# Mutating a nanobody against a MaoC-like protein

The target is the MaoC-like domain-containing protein from Vibrio ishigakensis.

Target sequence: MFLTPYFVQENNQFHFTRAQASNFAKGIAGDFNPIHDEDNSRFCVPGDLLFAVMLQQEGISRSMEFTFSGMVTEGTELHINHESEENKAVVDENDKVYLACTVRAKTVRMPSLSKK

Starting nanobody, numbered sequentially rather than by an antibody scheme: QVQLVESGGGSVQAGGSLRLSCAASGVTSGILLMGWFRQAPGKQREFVAAILVALGATYYADSVKGRFTITRDNAKNTMYLQMDSLKPEDTAVYYCNARRRSSGDDIPQYWGQGTQVTVSS

Co-folded model of the target and the binder:
């Protein structure tokens, strides 16, 4: 797994250490924002990393629409909540949502005349 | 906004090869994922392959694993799909897709115009 060095997974839960998230941000994503430095008091996990983990577990389709809704810190235990076939989310133990995915399999938007 | 332009489509006999290109331009910072989808006549657009921009990790539909290879040239903001051992069932319009984090929380999709691939027996 390409992501194995960058998160800890046990059963259906996962979390990030500061080192894992910082190494991803700097070494992989080229993201040198100080909030991803291991010693930053306001440390957070890069959104790119959270997105990558969700895709690895859930796959990809044209019908998936994603929205970030919270910033992950080190040690936060996360899992993917499948509320329904159409709604999936990365949540913590208190059901706070950090990344939501809506699957619009039945919702084919009428073609817009504007460029997508 | 992101503009995506596909090229490299065409006609080939079964067993042949084609290489598709997708050049990204405009606001390309923040692209999280690039990929290929395809649509055969009378079918829904389906996933083919994707690459995570930051990590370089690749994903493939089962129907193309081992035959198709997705790569990306960071310097050119260009993604490629090498298609080998082509079969008539690969006939479709192939669309480039990108998912980019906007200034808000949304991650909108962007699509290219499509390029036709036709595989004859």
């Amino acid at each position: 797994m390409f992501l194995t060095p960058y998160f800890v997974q046990e059963n259906n839960q996962f979390h990030f250490t500061r080192a894992q998230a910082s190494n991803f941000a700097k070494g992989i994503a080229g993201d040198f924002n100080p909030i991803h430095d291991e010693d930053n008091s306001r440390f957070c996990v890069p959104g790119d990393l959270l997105f990558a983990v969700m895709l690895q577990q859930e796959g990809i389709s044209r019908s998936m629409e994603f929205t970030f809704s919270g910033m992950v810190t080190e040690g936060t235990e996360l899992h993917i909540n499948h509320e329904s076939e159409e709604n999936k989310a990365v949540v913590d133990e208190n059901d706070k949502v950090y990344l939501a995915c809506t699957v619009r399999a039945k919702t084919v938007r009428m073609p817009s005349l504007s460029k997508k | 906004q992101v503009q995506l332009v596909e090229s490299g489509g065409g006609s080939v006999q079964a067993g042949g090869s084609l290489r598709l290109s997708c050049a990204a331009s405009g606001v390309t910072s923040g692209i999280l994922l690039m990929g290929w989808f395809r649509q055969a006549p009378g079918k829904q657009r389906e996933f083919v392959a994707a690459i995570l921009v930051a990590l370089g990790a690749t994903y493939y539909a089962d129907s193309v694993k081992g035959r198709f290879t997705i790569t990306r040239d960071n310097a050119k903001n260009t993604m490629y799909l090498q298609m080998d051992s082509l079969k008539p069932e690969d006939t479709a319009v192939y669309y480039c897709n990108a998912r980019r984090r906007s200034s808000g929380d949304d991650i909108p999709q962007y699509w290219g115009q499509g390029t036709q691939v036709t595989v004859s027996s």

Nothing here is measured; all structures and outcomes are computed predictions.

## L32→F and T58→V

Binder L32, in CDR1, rests against target D48 and F51, while T58 in CDR2 only grazes target F2. Together, L32→F and T58→V likely make the nanobody a much looser binder than the starting design.

No reliable bound structure emerges. A phenyl ring may be too bulky against the target helix, but the two mutations cannot be separated. The starting sequence remains the working design.

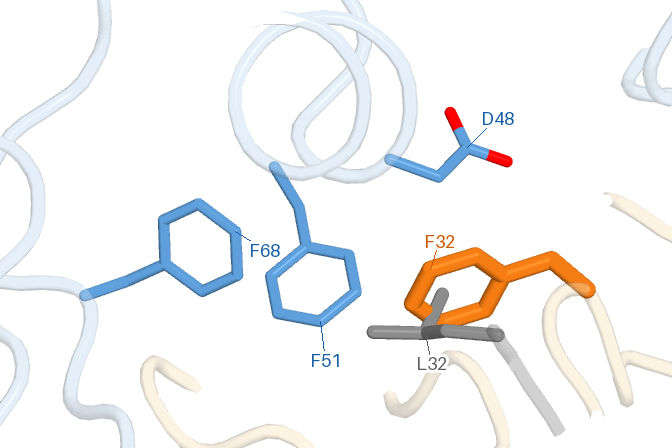
L32→F near target D48, F51 and F68, with the old side chain gray, the new one orange and target residues blue. Here and below, any dashes link polar atoms that lie close in one sampled model; the description keeps to bonds found in a majority of the models.

## I107→V

In CDR3, I107 touches target F51, F66 and F68 and shares a backbone hydrogen bond with F66. I107→V is predicted to benefit binding, and it enters the working design.

Valine keeps the backbone bond and the packing against F66 and F68 but gives up F51, and binder D106 loses its hydrogen bond to target T67. Lost contacts hardly explain a gain; perhaps the smaller side chain sits more comfortably against the target strand.

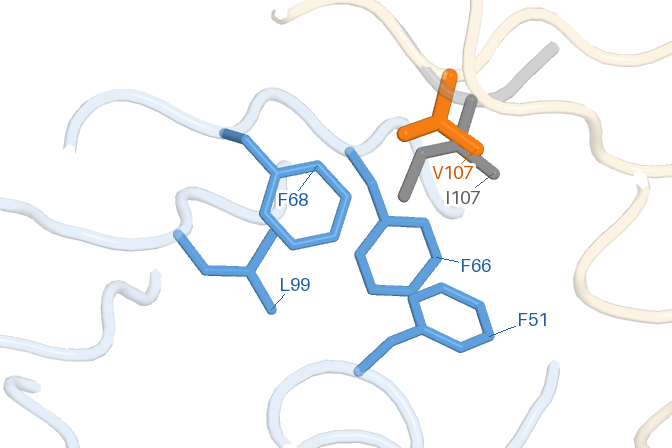
I107→V with target F51, F66, F68 and L99.

## R99→Q

R99 in CDR3 hydrogen-bonds to the target backbone at S61 and M64 and lies against M64 and F66. With R99→Q, the modelled complex seems more loosely bound, so arginine stays.

Glutamine retains only the F66 contact, and the nanobody shifts: its R45 and Q109 lose hydrogen bonds to target R62, and its W111 moves from R62 to target M110 and L113. A shorter polar side chain apparently replaces neither arginine's bonds nor all its packing.

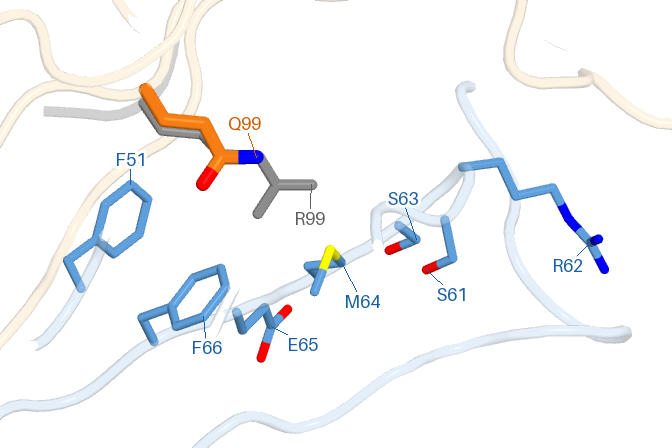
R99→Q with target F51 and the stretch from S61 to F66.

## A50→L and D105→E

A50 in CDR2 scarcely reaches target I60, while D105 in CDR3 contacts target F68 and pairs with its backbone. The sequence containing A50→L and D105→E is predicted to bind more loosely and is set aside.

Leucine now meets I60, and glutamate adds target S69 while keeping F68. Binder R99 also gains I60, but binder L33, F37 and F47 lose target L55, S61 and I60, respectively. Those losses may outweigh the gains, though neither mutation can be blamed alone.

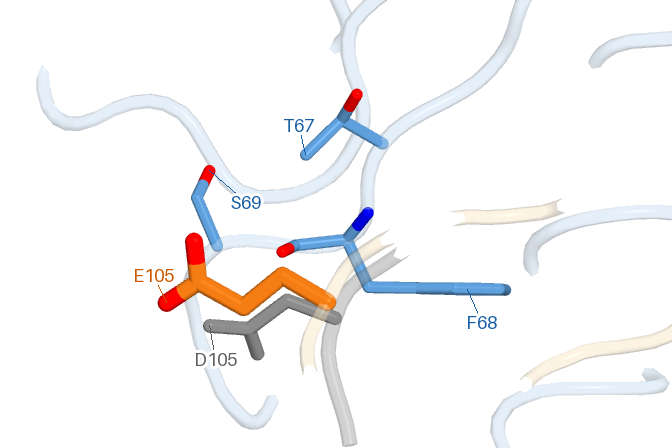
D105→E with target T67, F68 and S69.

## V107→A

Binder V107 lies against target F66 and F68, its backbone bonded to F66. If V107→A is applied, binding is expected to fall sharply, so valine stays.

This candidate cannot be placed on the target with confidence. A lone methyl group probably buries too little of the two aromatic rings to anchor CDR3.

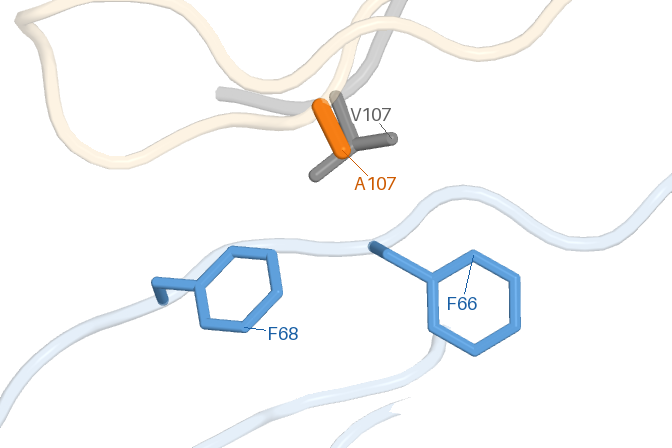
V107→A with target F66 and F68.

## A50→L and R99→M

Binder A50 only brushes target I60; binder R99 bonds to the backbone of target S61 and M64 and touches M64 and F66. The candidate with A50→L and R99→M is predicted to be the stronger binder, and both mutations join the working design.

Leucine contacts target I60 and M110, while methionine keeps M64 and F66 without arginine's hydrogen bonds. Among other adjustments, binder Q44 meets target R62, and binder D106 regains target T67 but comes close to the like-charged E65. Two nonpolar side chains plausibly suit this hydrophobic patch, and removing arginine may help accommodate leucine, but the credit belongs to the pair.

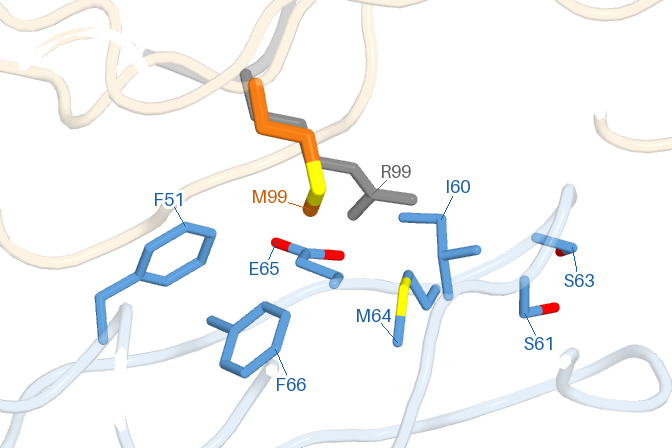
R99→M with target F51, I60, S61 and S63 through F66.

## D105→I

Binder D105 sits against target F68 and pairs with its backbone. D105→I likely makes the binder neither tighter nor looser, and the working design keeps aspartate.

Isoleucine loses the packing but preserves the hydrogen bond, suggesting that the main chain matters more than the side chain here.

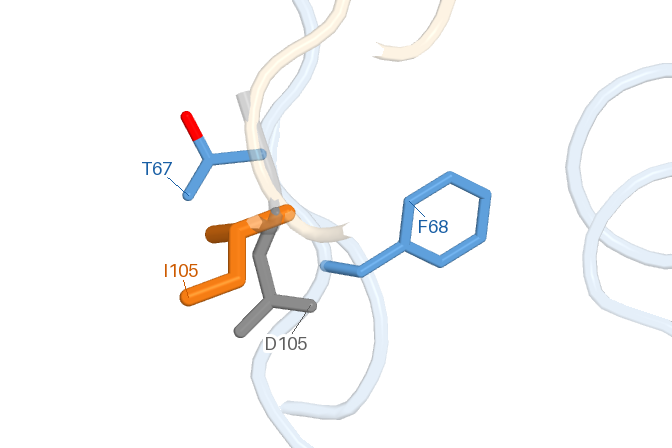
D105→I with target T67 and F68.

## P108→V

P108 in CDR3 leans on target E65. P108→V is predicted to be very harmful to binding and is dropped.

Valine finds no lasting contact, and the losses spread: binder L32 leaves target D48, F37 leaves target S61, and Q44 loses a hydrogen bond to target R62. Proline restricts the backbone, so it may hold the loop in a shape that seats the whole nanobody.

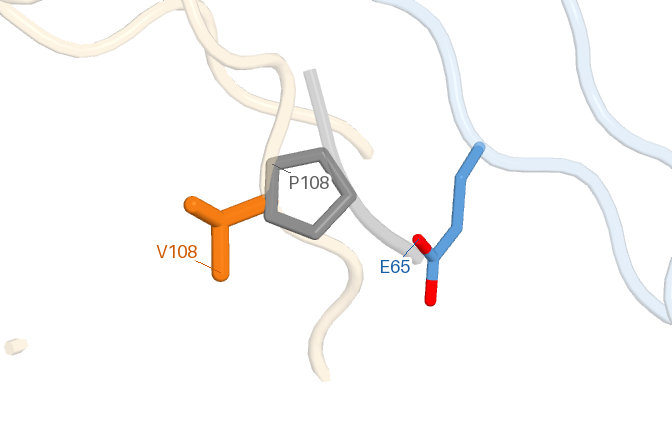
P108→V with target E65.

## V107→I

Binder V107 contacts target F66 and F68, and this mutation restores the starting residue. With V107→I, the modelled complex seems far more loosely bound, so valine is retained.

Isoleucine reaches target F51 again, but binder L33 loses F51, P108 loses target E65, and Q109 loses a hydrogen bond to the backbone of target S63. The extra carbon may crowd its neighbours, which would fit the earlier preference for valine.

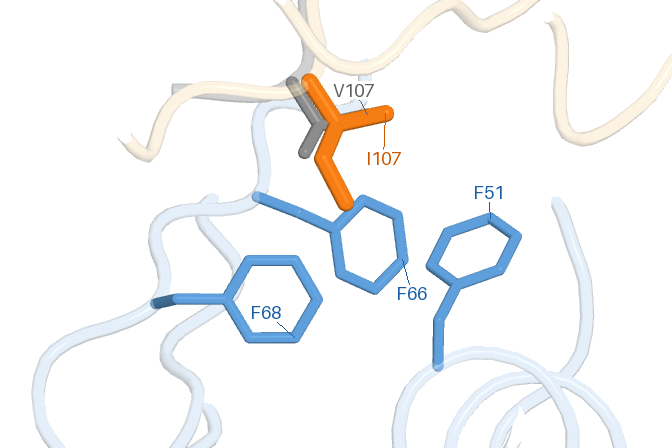
V107→I with target F51, F66 and F68.

## L32→S

Binder L32 covers D48 and F51 on a target helix. The sequence containing L32→S is predicted to bind much more loosely and is not kept.

There is no dependable bound structure to inspect. Small, polar serine presumably cannot replace leucine's hydrophobic contact with the F51 ring.

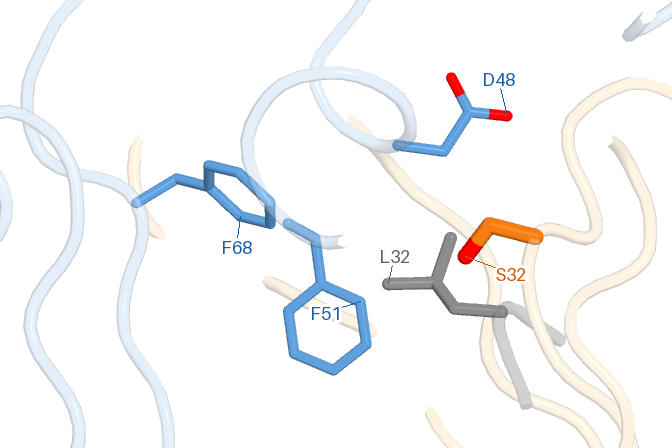
L32→S with target D48, F51 and F68.

## L55→T

L55 in CDR2 nestles among target F2, L3 and I28. If L55→T is applied, predicted binding drops steeply, so leucine stays.

Threonine touches target F2, F24 and I28 but misses L3. Binder L32 also loses target D48, and binder Y59 loses a hydrogen bond to target Q56. A shorter side chain bearing a hydroxyl probably fills this greasy cluster poorly.

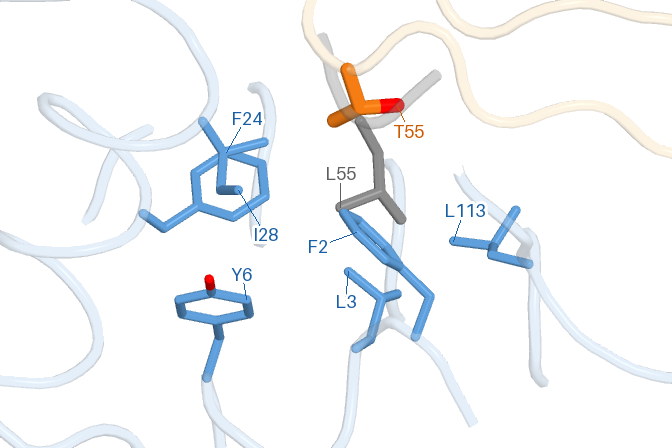
L55→T with target F2, L3, Y6, F24, I28 and L113.

## L50→I

Binder L50 spans target I60 and M110. Built from the working design, the L50→I candidate is predicted to be the weaker binder and is set aside.

Isoleucine holds M110 but loses I60, and binder P108 loses target E65. The two side chains are the same size, so shape is the likely cause: branching next to the backbone seems less suited to reaching both partners.

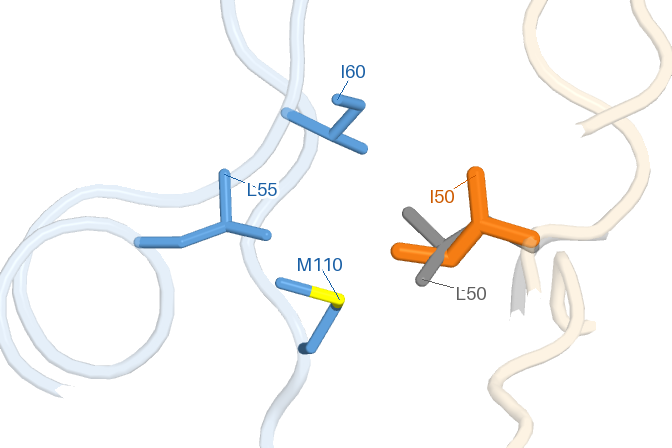
L50→I with target L55, I60 and M110.

## T58→S

In the working design, T58 hydrogen-bonds to the backbone of target S114. T58→S likely leaves predicted binding neither tighter nor looser, so threonine remains.

Serine keeps that bond and adds a backbone pairing with S114, while binder L32 picks up target F68. These additions bring no evident benefit, and threonine's methyl group appears dispensable.

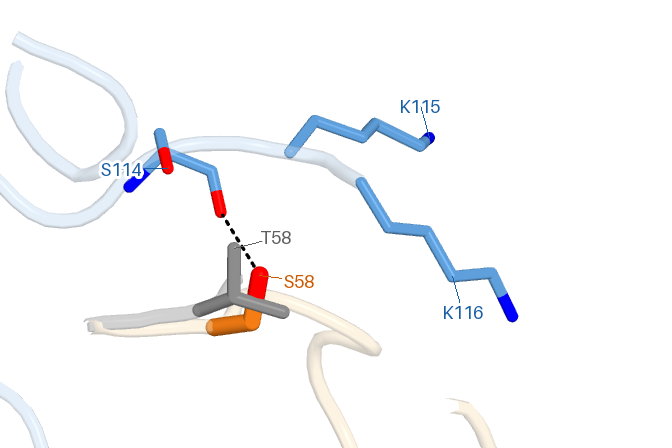
T58→S with target S114, K115 and K116.

## L33→I and V107→L

L33 in CDR1 touches target F51, and binder V107 sits on target F66 and F68. The combination of L33→I and V107→L is predicted to harm binding severely, and neither is carried forward.

The candidate settles into no convincing binding mode. Leucine may be too large at 107, as isoleucine seems to be, but altered branching at 33 could also be responsible.

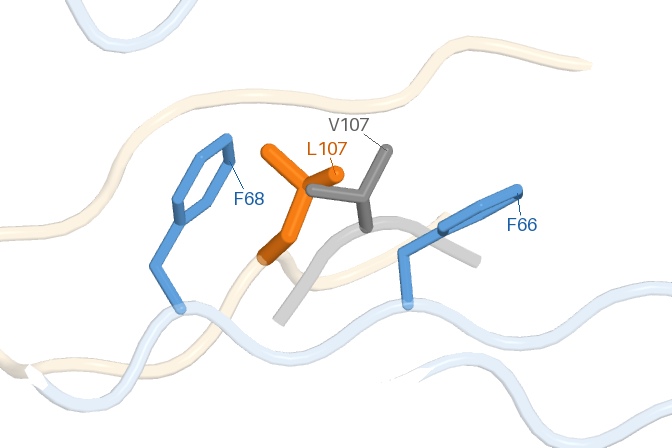
V107→L with target F66 and F68.

## D106→R

D106 in CDR3 hydrogen-bonds to target T67 and lies near the carboxylate of target E65. D106→R is predicted to benefit binding and becomes part of the working design.

Arginine gives up the T67 bond and forms a salt bridge with E65, while binder Q109 loses its packing against target M64. Turning charge repulsion into attraction probably more than pays for those losses.

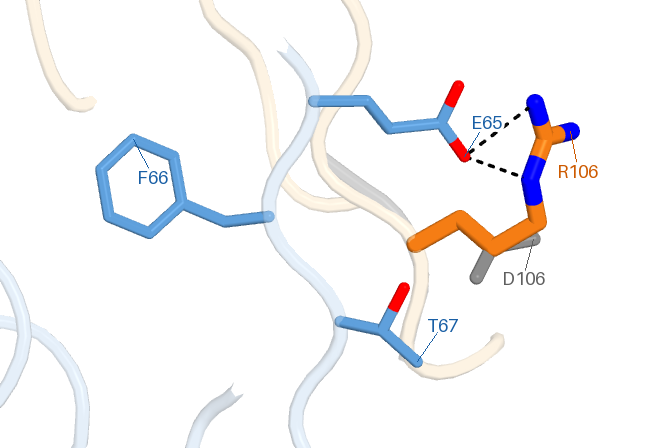
D106→R with target E65, F66 and T67.

## D105→L

Binder D105 still touches target F68 and bonds to its backbone. With D105→L, the modelled complex seems just as tightly bound, and the working design is unchanged.

Leucine preserves both interactions, and binder A57 gains target L113. As with isoleucine, the side chain seems to matter little while the backbone pairing holds.

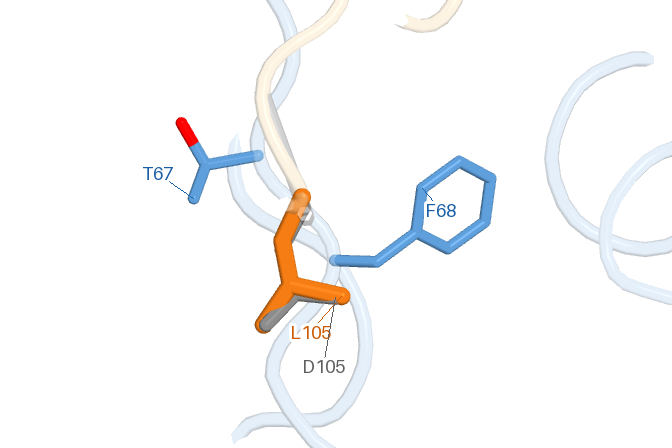
D105→L with target T67 and F68.

## The final design: A50→L, R99→M, D106→R and I107→V

The best design carries these four mutations, has a confidently modelled interface, and is predicted to bind far better than the start.

Final sequence: QVQLVESGGGSVQAGGSLRLSCAASGVTSGILLMGWFRQAPGKQREFVALILVALGATYYADSVKGRFTITRDNAKNTMYLQMDSLKPEDTAVYYCNAMRRSSGDRVPQYWGQGTQVTVSS

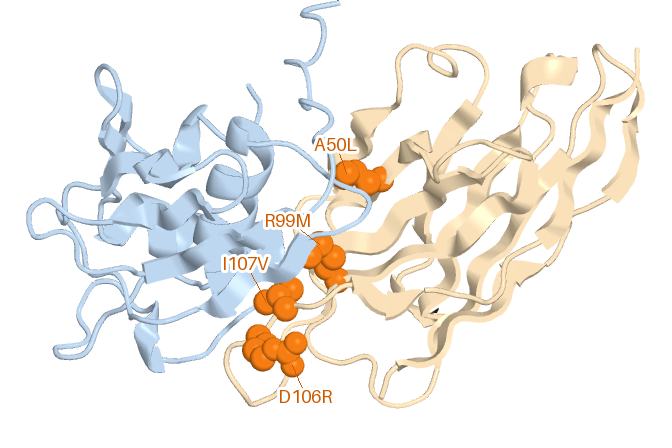
The final complex, with the target pale blue, the binder pale orange and the side chains that differ from the start as orange spheres.

## What this target wants from a binder

The predictions favor a CDR3 that pairs with the target strand, through the backbones of binder 105 and 107 to target F68 and F66. Valine does best at 107, with both smaller alanine and larger isoleucine faring worse. Position 106 prefers positive arginine to aspartate opposite target E65, and 108 prefers proline to valine.

Beside that strand, the models favor hydrophobic packing. Binder L50 and M99, adopted together, cover target I60, M110, M64 and F66. Binder L32 and L33 meet target F51, and binder L55 occupies the cluster of target L3, F24 and I28. Framework residues F37, Q44 and W111 surround target R62, though their importance is untested.

The predictions argue against shorter polar side chains at binder 32, 55 and 99, and against treating isoleucine as interchangeable with leucine at 50. There is more freedom at 105, which accepts isoleucine or leucine, and at 58, which accepts serine, although none of those mutations improves predicted binding.